Designing a minibinder against a VOC family protein

The target is a VOC family protein from Pseudomonadota, possibly a single domain of it.

Target sequence: MIGLDHLVIRCRDHDTMARFYCDVIGGTVDRHNEPIGLLQIRVGAHLVDLITVDGKLGQRGGVAPGQEGRNLDHFAIQITPFDDEALRAHLAAHNVTIVESGDRYGAEGSGPSIYCLDPEDNIVELKGPSDGVRAANRSETRKQRKL

Starting binder: MPFERLSEKERAELIRRLAKRLSKGSIRAFVRLMRIFRGDKEIESLMRKGLEEGDRKKLVKDLAKVLKRRAR

Modelled complex:
Amino acid sequence: MIGLDHLVIRCRDHDTMARFYCDVIGGTVDRHNEPIGLLQIRVGAHLVDLITVDGKLGQRGGVAPGQEGRNLDHFAIQITPFDDEALRAHLAAHNVTIVESGDRYGAEGSGPSIYCLDPEDNIVELKGPSDGVRAANRSETRKQRKL
Amino acid sequence: MPFERLSEKERAELIRRLAKRLSKGSIRAFVRLMRIFRGDKEIESLMRKGLEEGDRKKLVKDLAKVLKRRAR
């Protein structure tokens, strides 16, 4: 197993969502299959796929996502560089709402994070460089100290 | 049911429930409250300050004060 390959987000508006994931996040359109309502955006080594809720693929999911009952609470995108002041200015220039921030543990350890909203109120965590210390390693180090 | 179709009492109850979740750290509750109060400059400023200070319980107390004042 290598890792996650892609995420598929059901959305109402490809244009506004694509502008966010391209202009704000820095992704690039990888493929656009308009007849089935599929827009694939490359984000680093992976894809964020956008399917329209009224398109052929998106209709399989039923009603459009509301504010409650969302299965995906948030997802995180690793970004570099992470300059807190510059990143906040970048988000403000694109009218992107920040809803939380602080240090967070992730796949490569702990590091700074900013949580923002995409245009359809999905919570996207922008995660900066991590300290490289995974929780399992910390637990083993703590156990060694207790011995 | 959409927030705009709720009665005054139903709206107050929803806001109270969201505020309780917010005090416990719910990001989704924060987002919902921002959408409910979109265009309300006083509450928008209050929520930005609460985010900057990182004190969700104080944010909820300040929000409750504003709403109680407006109910008169």

All structures and binding effects here are computational predictions, not experimental measurements.

1. The first variant carries Arg28Asn, Phe30Trp and Val31Phe in binder helix 2. Arg28 hydrogen-bonds to target Gln67 and the Asp121 backbone and lies against Arg70 and Ile123. Binder Phe30 touches target Val99, while Val31 touches target Leu117 and Asp121. After these mutations, the predicted affinity is far lower, and no reliable binding mode emerges. Lost hydrogen bonds or crowding by larger rings could be responsible. The starting binder remains the current lead.

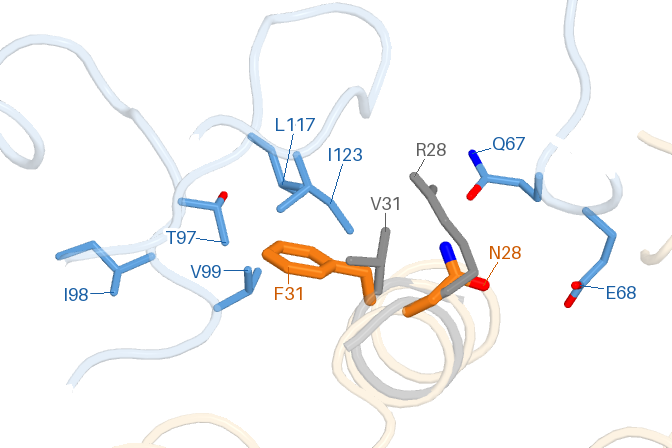
Arg28Asn and Val31Phe are overlaid on the earlier pose near target Gln67, Leu117 and Ile123, with old side chains gray, new ones orange and target residues blue. Only one of the repeated predictions is pictured each time, with dashes for its possible hydrogen bonds; the text counts only contacts that most of the models share.

2. Arg21Lys, Arg35Ala and Arg56Tyr replace arginines that form salt bridges with target Glu68, Asp121 and Glu100, respectively. Introduced into the binder, they give a predicted affinity that is severely compromised. The complex cannot be modelled confidently, perhaps because several charge pairs are disturbed at once.

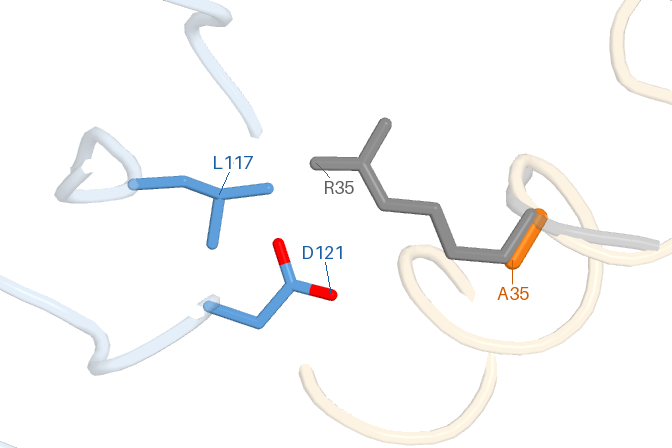
Arg35Ala is overlaid on the earlier pose beside target Leu117 and Asp121.

3. Arg11Gln alters a helix 1 residue with no lasting target contact. If it is engineered into this binder, the target is expected to find it an essentially unchanged partner. Glutamine makes no steady contact either, which probably explains the tolerance.

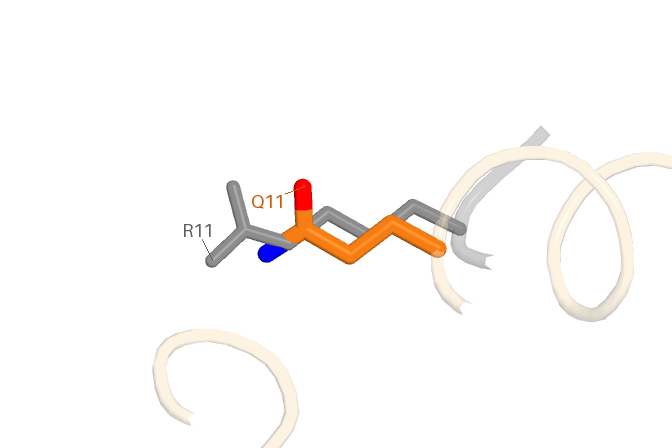
Arg11Gln is shown with no target residue close enough to draw.

4. Phe30Leu replaces the helix 2 ring resting on target Val99. After this mutation, the computed affinity is about the same. Leucine still covers Val99, suggesting that a ring is unnecessary. Elsewhere, binder Arg28, Leu51 and Arg56 lose contacts with target Ile123, Val99 and Glu100, respectively. The mutation is not kept.

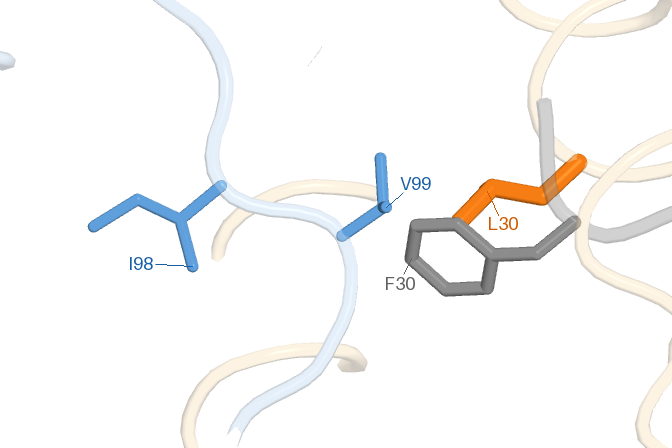
Phe30Leu is shown beside target Ile98 and Val99.

5. This variant combines Ser23Ala, Ile27Leu and Leu51Val. Ser23 in helix 1 has no steady target contact, Ile27 in helix 2 touches target Val99, Glu100, Tyr115 and Ile123, and Leu51 in helix 3 touches target Ile98 and Val99. Together the mutations give an improved predicted affinity, and the variant becomes the current lead. Leu27 keeps all those neighbours but Val99, Val51 keeps both of its own, and binder Val31 now reaches target Ile123. The hydrophobic surfaces may fit more closely, but no single mutation can be credited.

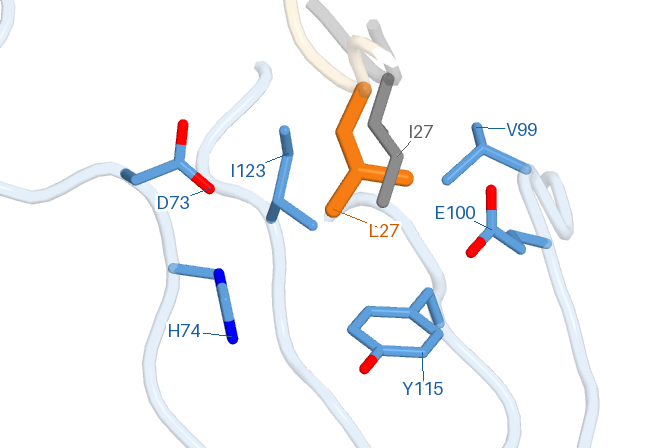
Ile27Leu is shown among target Val99, Glu100, Tyr115 and Ile123.

6. Arg32Tyr replaces a helix 2 arginine that lies against target Gln67 and Glu68 and forms a salt bridge with the latter. With tyrosine engineered in, the target is predicted to find the binder a tighter partner, and this becomes the current lead. Tyr32 rests on the same residues, while binder Arg17 gains a salt bridge to Glu68. The ring plausibly covers this target loop well while helix 1 satisfies its charge.

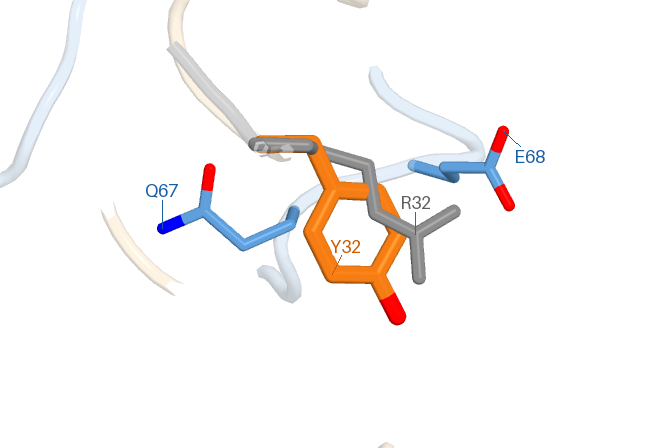
Arg32Tyr is shown against target Gln67 and Glu68.

7. Arg56Met changes a helix 4 residue that pairs with target Glu100 and hydrogen-bonds to the Val99 backbone. After the mutation, the modelled affinity is about the same, and the current lead stands. Methionine only grazes Val99, so the arginine's polar bonds seem to add little, perhaps because water competes for them.

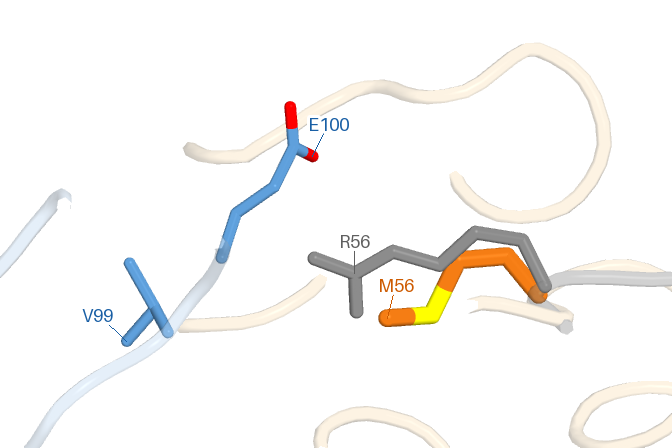
Arg56Met is shown near target Val99 and Glu100.

8. Arg28Tyr replaces the binder arginine that hydrogen-bonds to target Gln67 and the Asp121 backbone. Introduced alone, it gives a predicted affinity that is badly compromised, with no dependable binding mode. A rigid ring probably cannot reproduce the reach and hydrogen bonding of arginine.

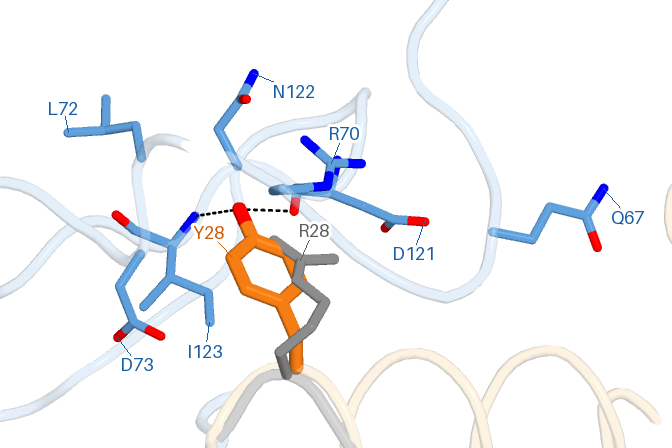
Arg28Tyr is shown among target Gln67, Arg70, Asp121 and Ile123.

9. Leu27Ile restores the starting residue where leucine touches target Glu100, Tyr115 and Ile123. If it is engineered in, the target is expected to find the binder much the same partner, so leucine stays. Isoleucine keeps these contacts and adds target Val99. Either isomer appears to fit, which suggests that Ile27Leu alone does not explain variant 5.

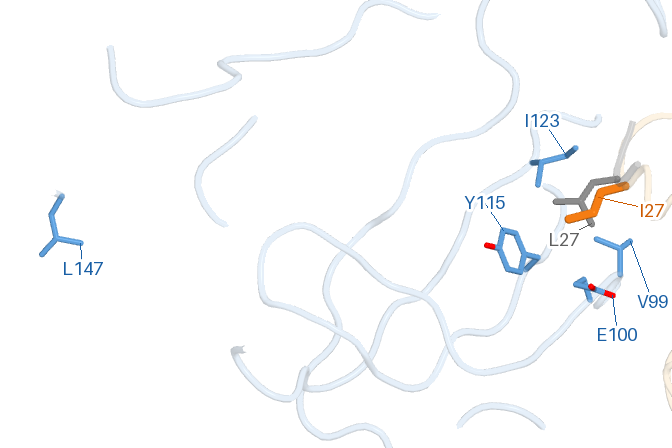
Leu27Ile is shown beside target Val99, Glu100, Tyr115 and Ile123.

10. Arg28Glu reverses the charge of a binder residue that sits near the positive target Arg70 while bonding to Gln67 and the Asp121 backbone. After the reversal, the predicted affinity is far lower, and the binder has no convincing placement. Glutamate might attract Arg70, but it cannot donate arginine's hydrogen bonds and may be repelled by Asp121.

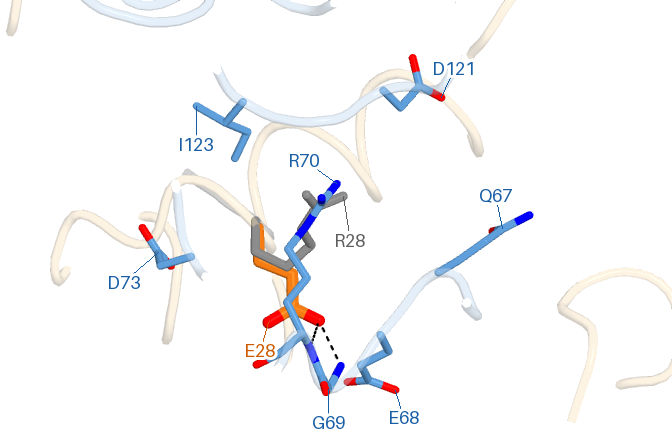
Arg28Glu is shown near target Gln67, Glu68, Arg70 and Asp121.

11. Leu27Arg, Met34Arg and Arg56Phe come together. Leu27 lies on target Glu100, Tyr115 and Ile123, Met34 in helix 2 touches target Thr97, and Arg56 pairs with target Glu100. Introduced into the binder, they give a computed affinity that is greatly compromised, with no trustworthy complex. Burying a charge at position 27 is a plausible cause, though it is not tested alone.

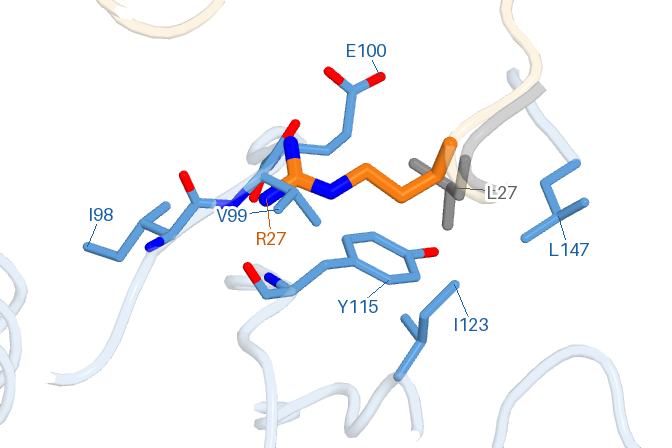
Leu27Arg is overlaid on the earlier pose near target Val99, Glu100, Tyr115 and Ile123.

12. Arg17Leu, Leu27Ala and Arg28Gln alter, respectively, a salt bridge to target Glu68, packing against Tyr115 and Ile123, and hydrogen bonds to Gln67 and Asp121. With all three engineered in, the target is predicted to find the binder a much looser partner. No clear binding mode remains. This fits the other replacements of Arg28, although the lost packing and charge pair may also matter.

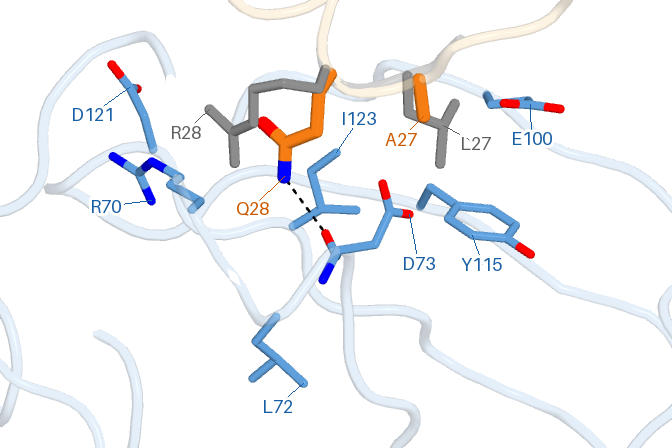
Arg28Gln and Leu27Ala are shown with target Arg70, Tyr115, Asp121 and Ile123.

13. Phe30His puts a polar ring where phenylalanine touches target Val99. After this mutation, the predicted affinity is about the same, and phenylalanine is retained. Histidine touches Val99 and hydrogen-bonds to its backbone. Binder Val31 also reaches Val99, while binder Arg56 loses its bond to that backbone, so gains and losses may cancel.

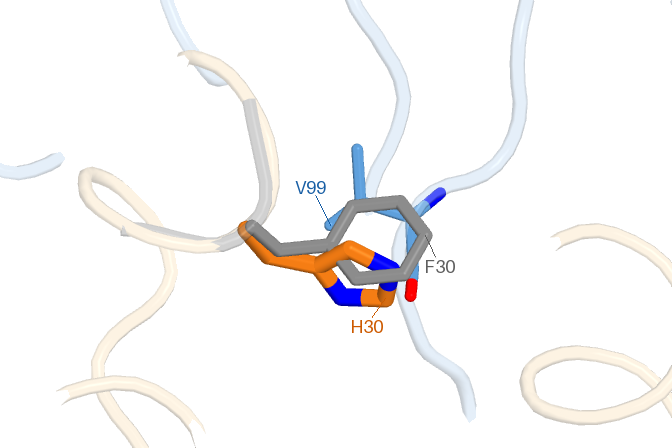
Phe30His is shown against target Val99.

14. Leu27Val shortens the side chain lying on target Glu100, Tyr115 and Ile123. Introduced into the binder, it gives a modelled affinity that is compromised. Valine gains target Val99 but loses Tyr115. Leucine and isoleucine both reach that tyrosine in this background, so side-chain length probably matters more than branching.

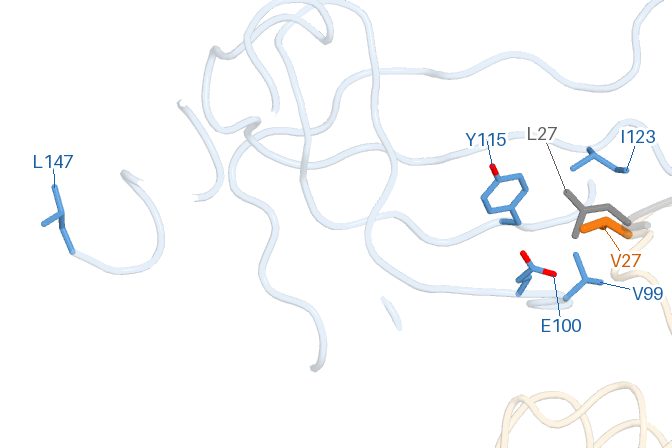
Leu27Val is shown with target Val99, Glu100, Tyr115 and Ile123.

15. This variant carries Met1Ser at the binder's amino terminus, with Arg56Lys and Lys65Arg in helix 4. Only Arg56 steadily contacts the target, at Glu100 and the Val99 backbone. If these mutations are engineered in, the target is expected to find the binder a tighter partner, and all three enter the current lead. Lys56 keeps the salt bridge but loses the backbone bond, and the other two still make no lasting contact. The contacts do not explain the gain.

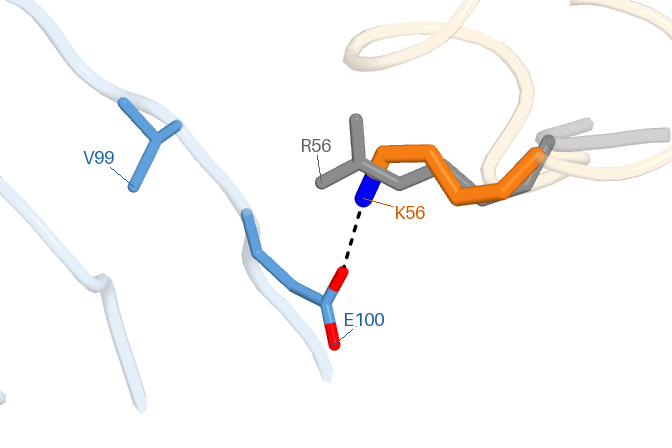
Arg56Lys is shown beside target Val99 and Glu100.

16. Phe3Tyr in a binder loop, Glu8Pro in helix 1 and Met47Val in helix 3 all replace residues without steady target contacts. After these mutations, the computed affinity is lower. The new residues also stay off the target, but binder Arg21 trades its salt bridge with target Glu68 for a backbone hydrogen bond, and binder Leu14 and Arg28 settle against that glutamate. Proline and valine generally suit helices less well, so the effect may pass through the binder's fold.

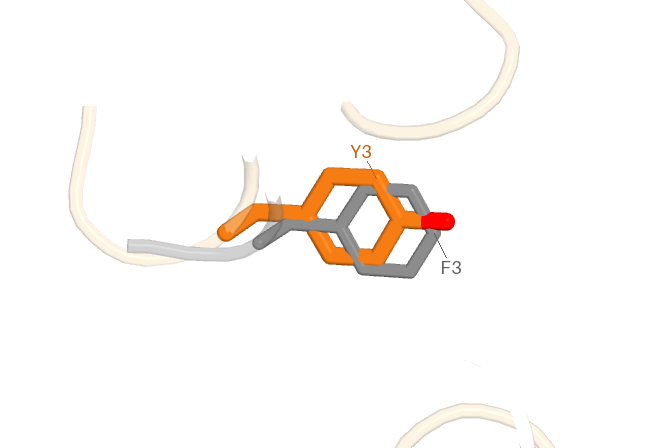
Phe3Tyr is shown with no target residue within drawing range.

17. Leu14Arg, Arg35Asn and Val51Tyr span three helices. Leu14 grazes target Glu68, Arg35 pairs with target Asp121, and Val51 rests on target Ile98 and Val99. Together they give a predicted affinity that is severely compromised, leaving the binder's placement uncertain. Losing the Asp121 salt bridge, as in variant 2, could contribute, as could crowding by tyrosine.

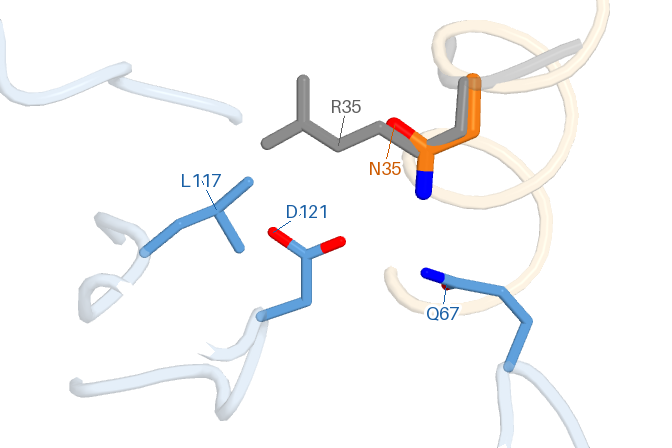
Arg35Asn is overlaid on the earlier pose near target Gln67, Leu117 and Asp121.

18. Leu27Ile, Tyr32Arg and Lys56Arg restore three starting residues. Leu27 touches target Glu100, Tyr115 and Ile123, Tyr32 covers target Gln67 and Glu68, and Lys56 pairs with target Glu100. With these engineered in, the target is predicted to find the binder a looser partner. Arg32 regains its Glu68 salt bridge and Arg56 pairs with Glu100, but Ile27 exchanges target Tyr115 for Val99, and binder Val31 loses target Ile123. Variants 6 and 9 point more toward the loss of Tyr32 than of Leu27, though position 56 may contribute.

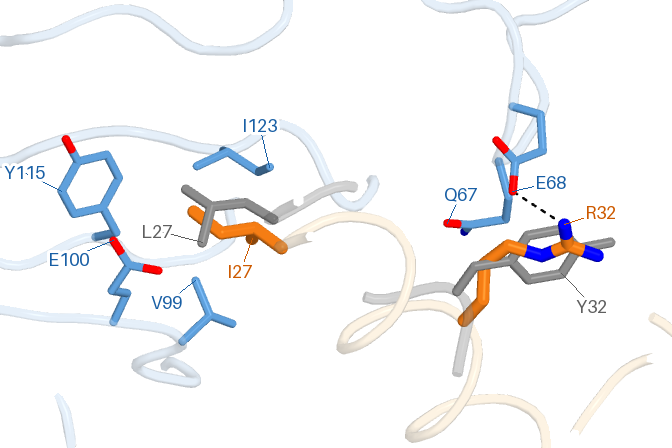
Leu27Ile and Tyr32Arg are shown with target Gln67, Glu68, Tyr115 and Ile123.

The best design overall is variant 15, which carries Met1Ser, Ser23Ala, Ile27Leu, Arg32Tyr, Leu51Val, Arg56Lys and Lys65Arg. Its predicted binding is far better than that of the starting binder, and its interface is modelled with moderate confidence.

Final binder: SPFERLSEKERAELIRRLAKRLAKGSLRAFVYLMRIFRGDKEIESLMRKGVEEGDKKKLVKDLARVLKRRAR

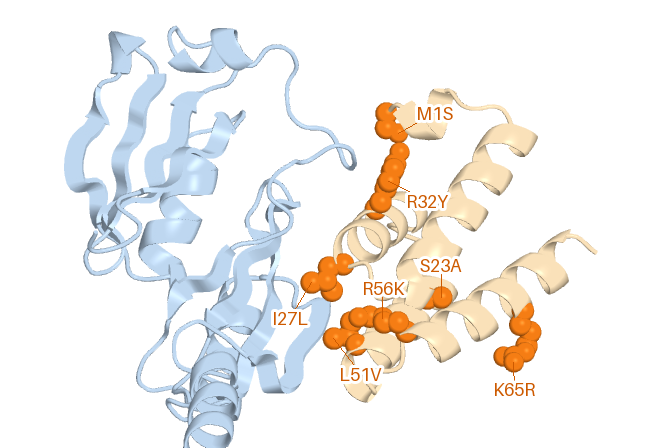
The final complex is shown with the target pale blue, the binder pale orange and side chains that differ from the start as orange spheres.

The predictions favor a binder whose helix 2 lays hydrophobic side chains on the target's strands at Val99, Tyr115, Leu117 and Ile123. Binder position 27 does best with leucine or isoleucine, long enough to reach Tyr115. Binder Val31, Met34 and Val51 complete the packing, though none is varied alone, and position 30 accepts phenylalanine, leucine or histidine.

At the target's loops, the predictions favor arginine at binder position 28, despite the nearby target Arg70, and tyrosine over arginine at position 32. Binder arginines 17, 21 and 35 pair with target Glu68 and Asp121, whereas the salt bridge from position 56 appears dispensable. The clearest things to avoid are replacing Arg28 and shortening residue 27. Combined mutations also caution, less directly, against charge or bulky rings in the hydrophobic patch, removal of Arg35, and residues that may weaken the helices.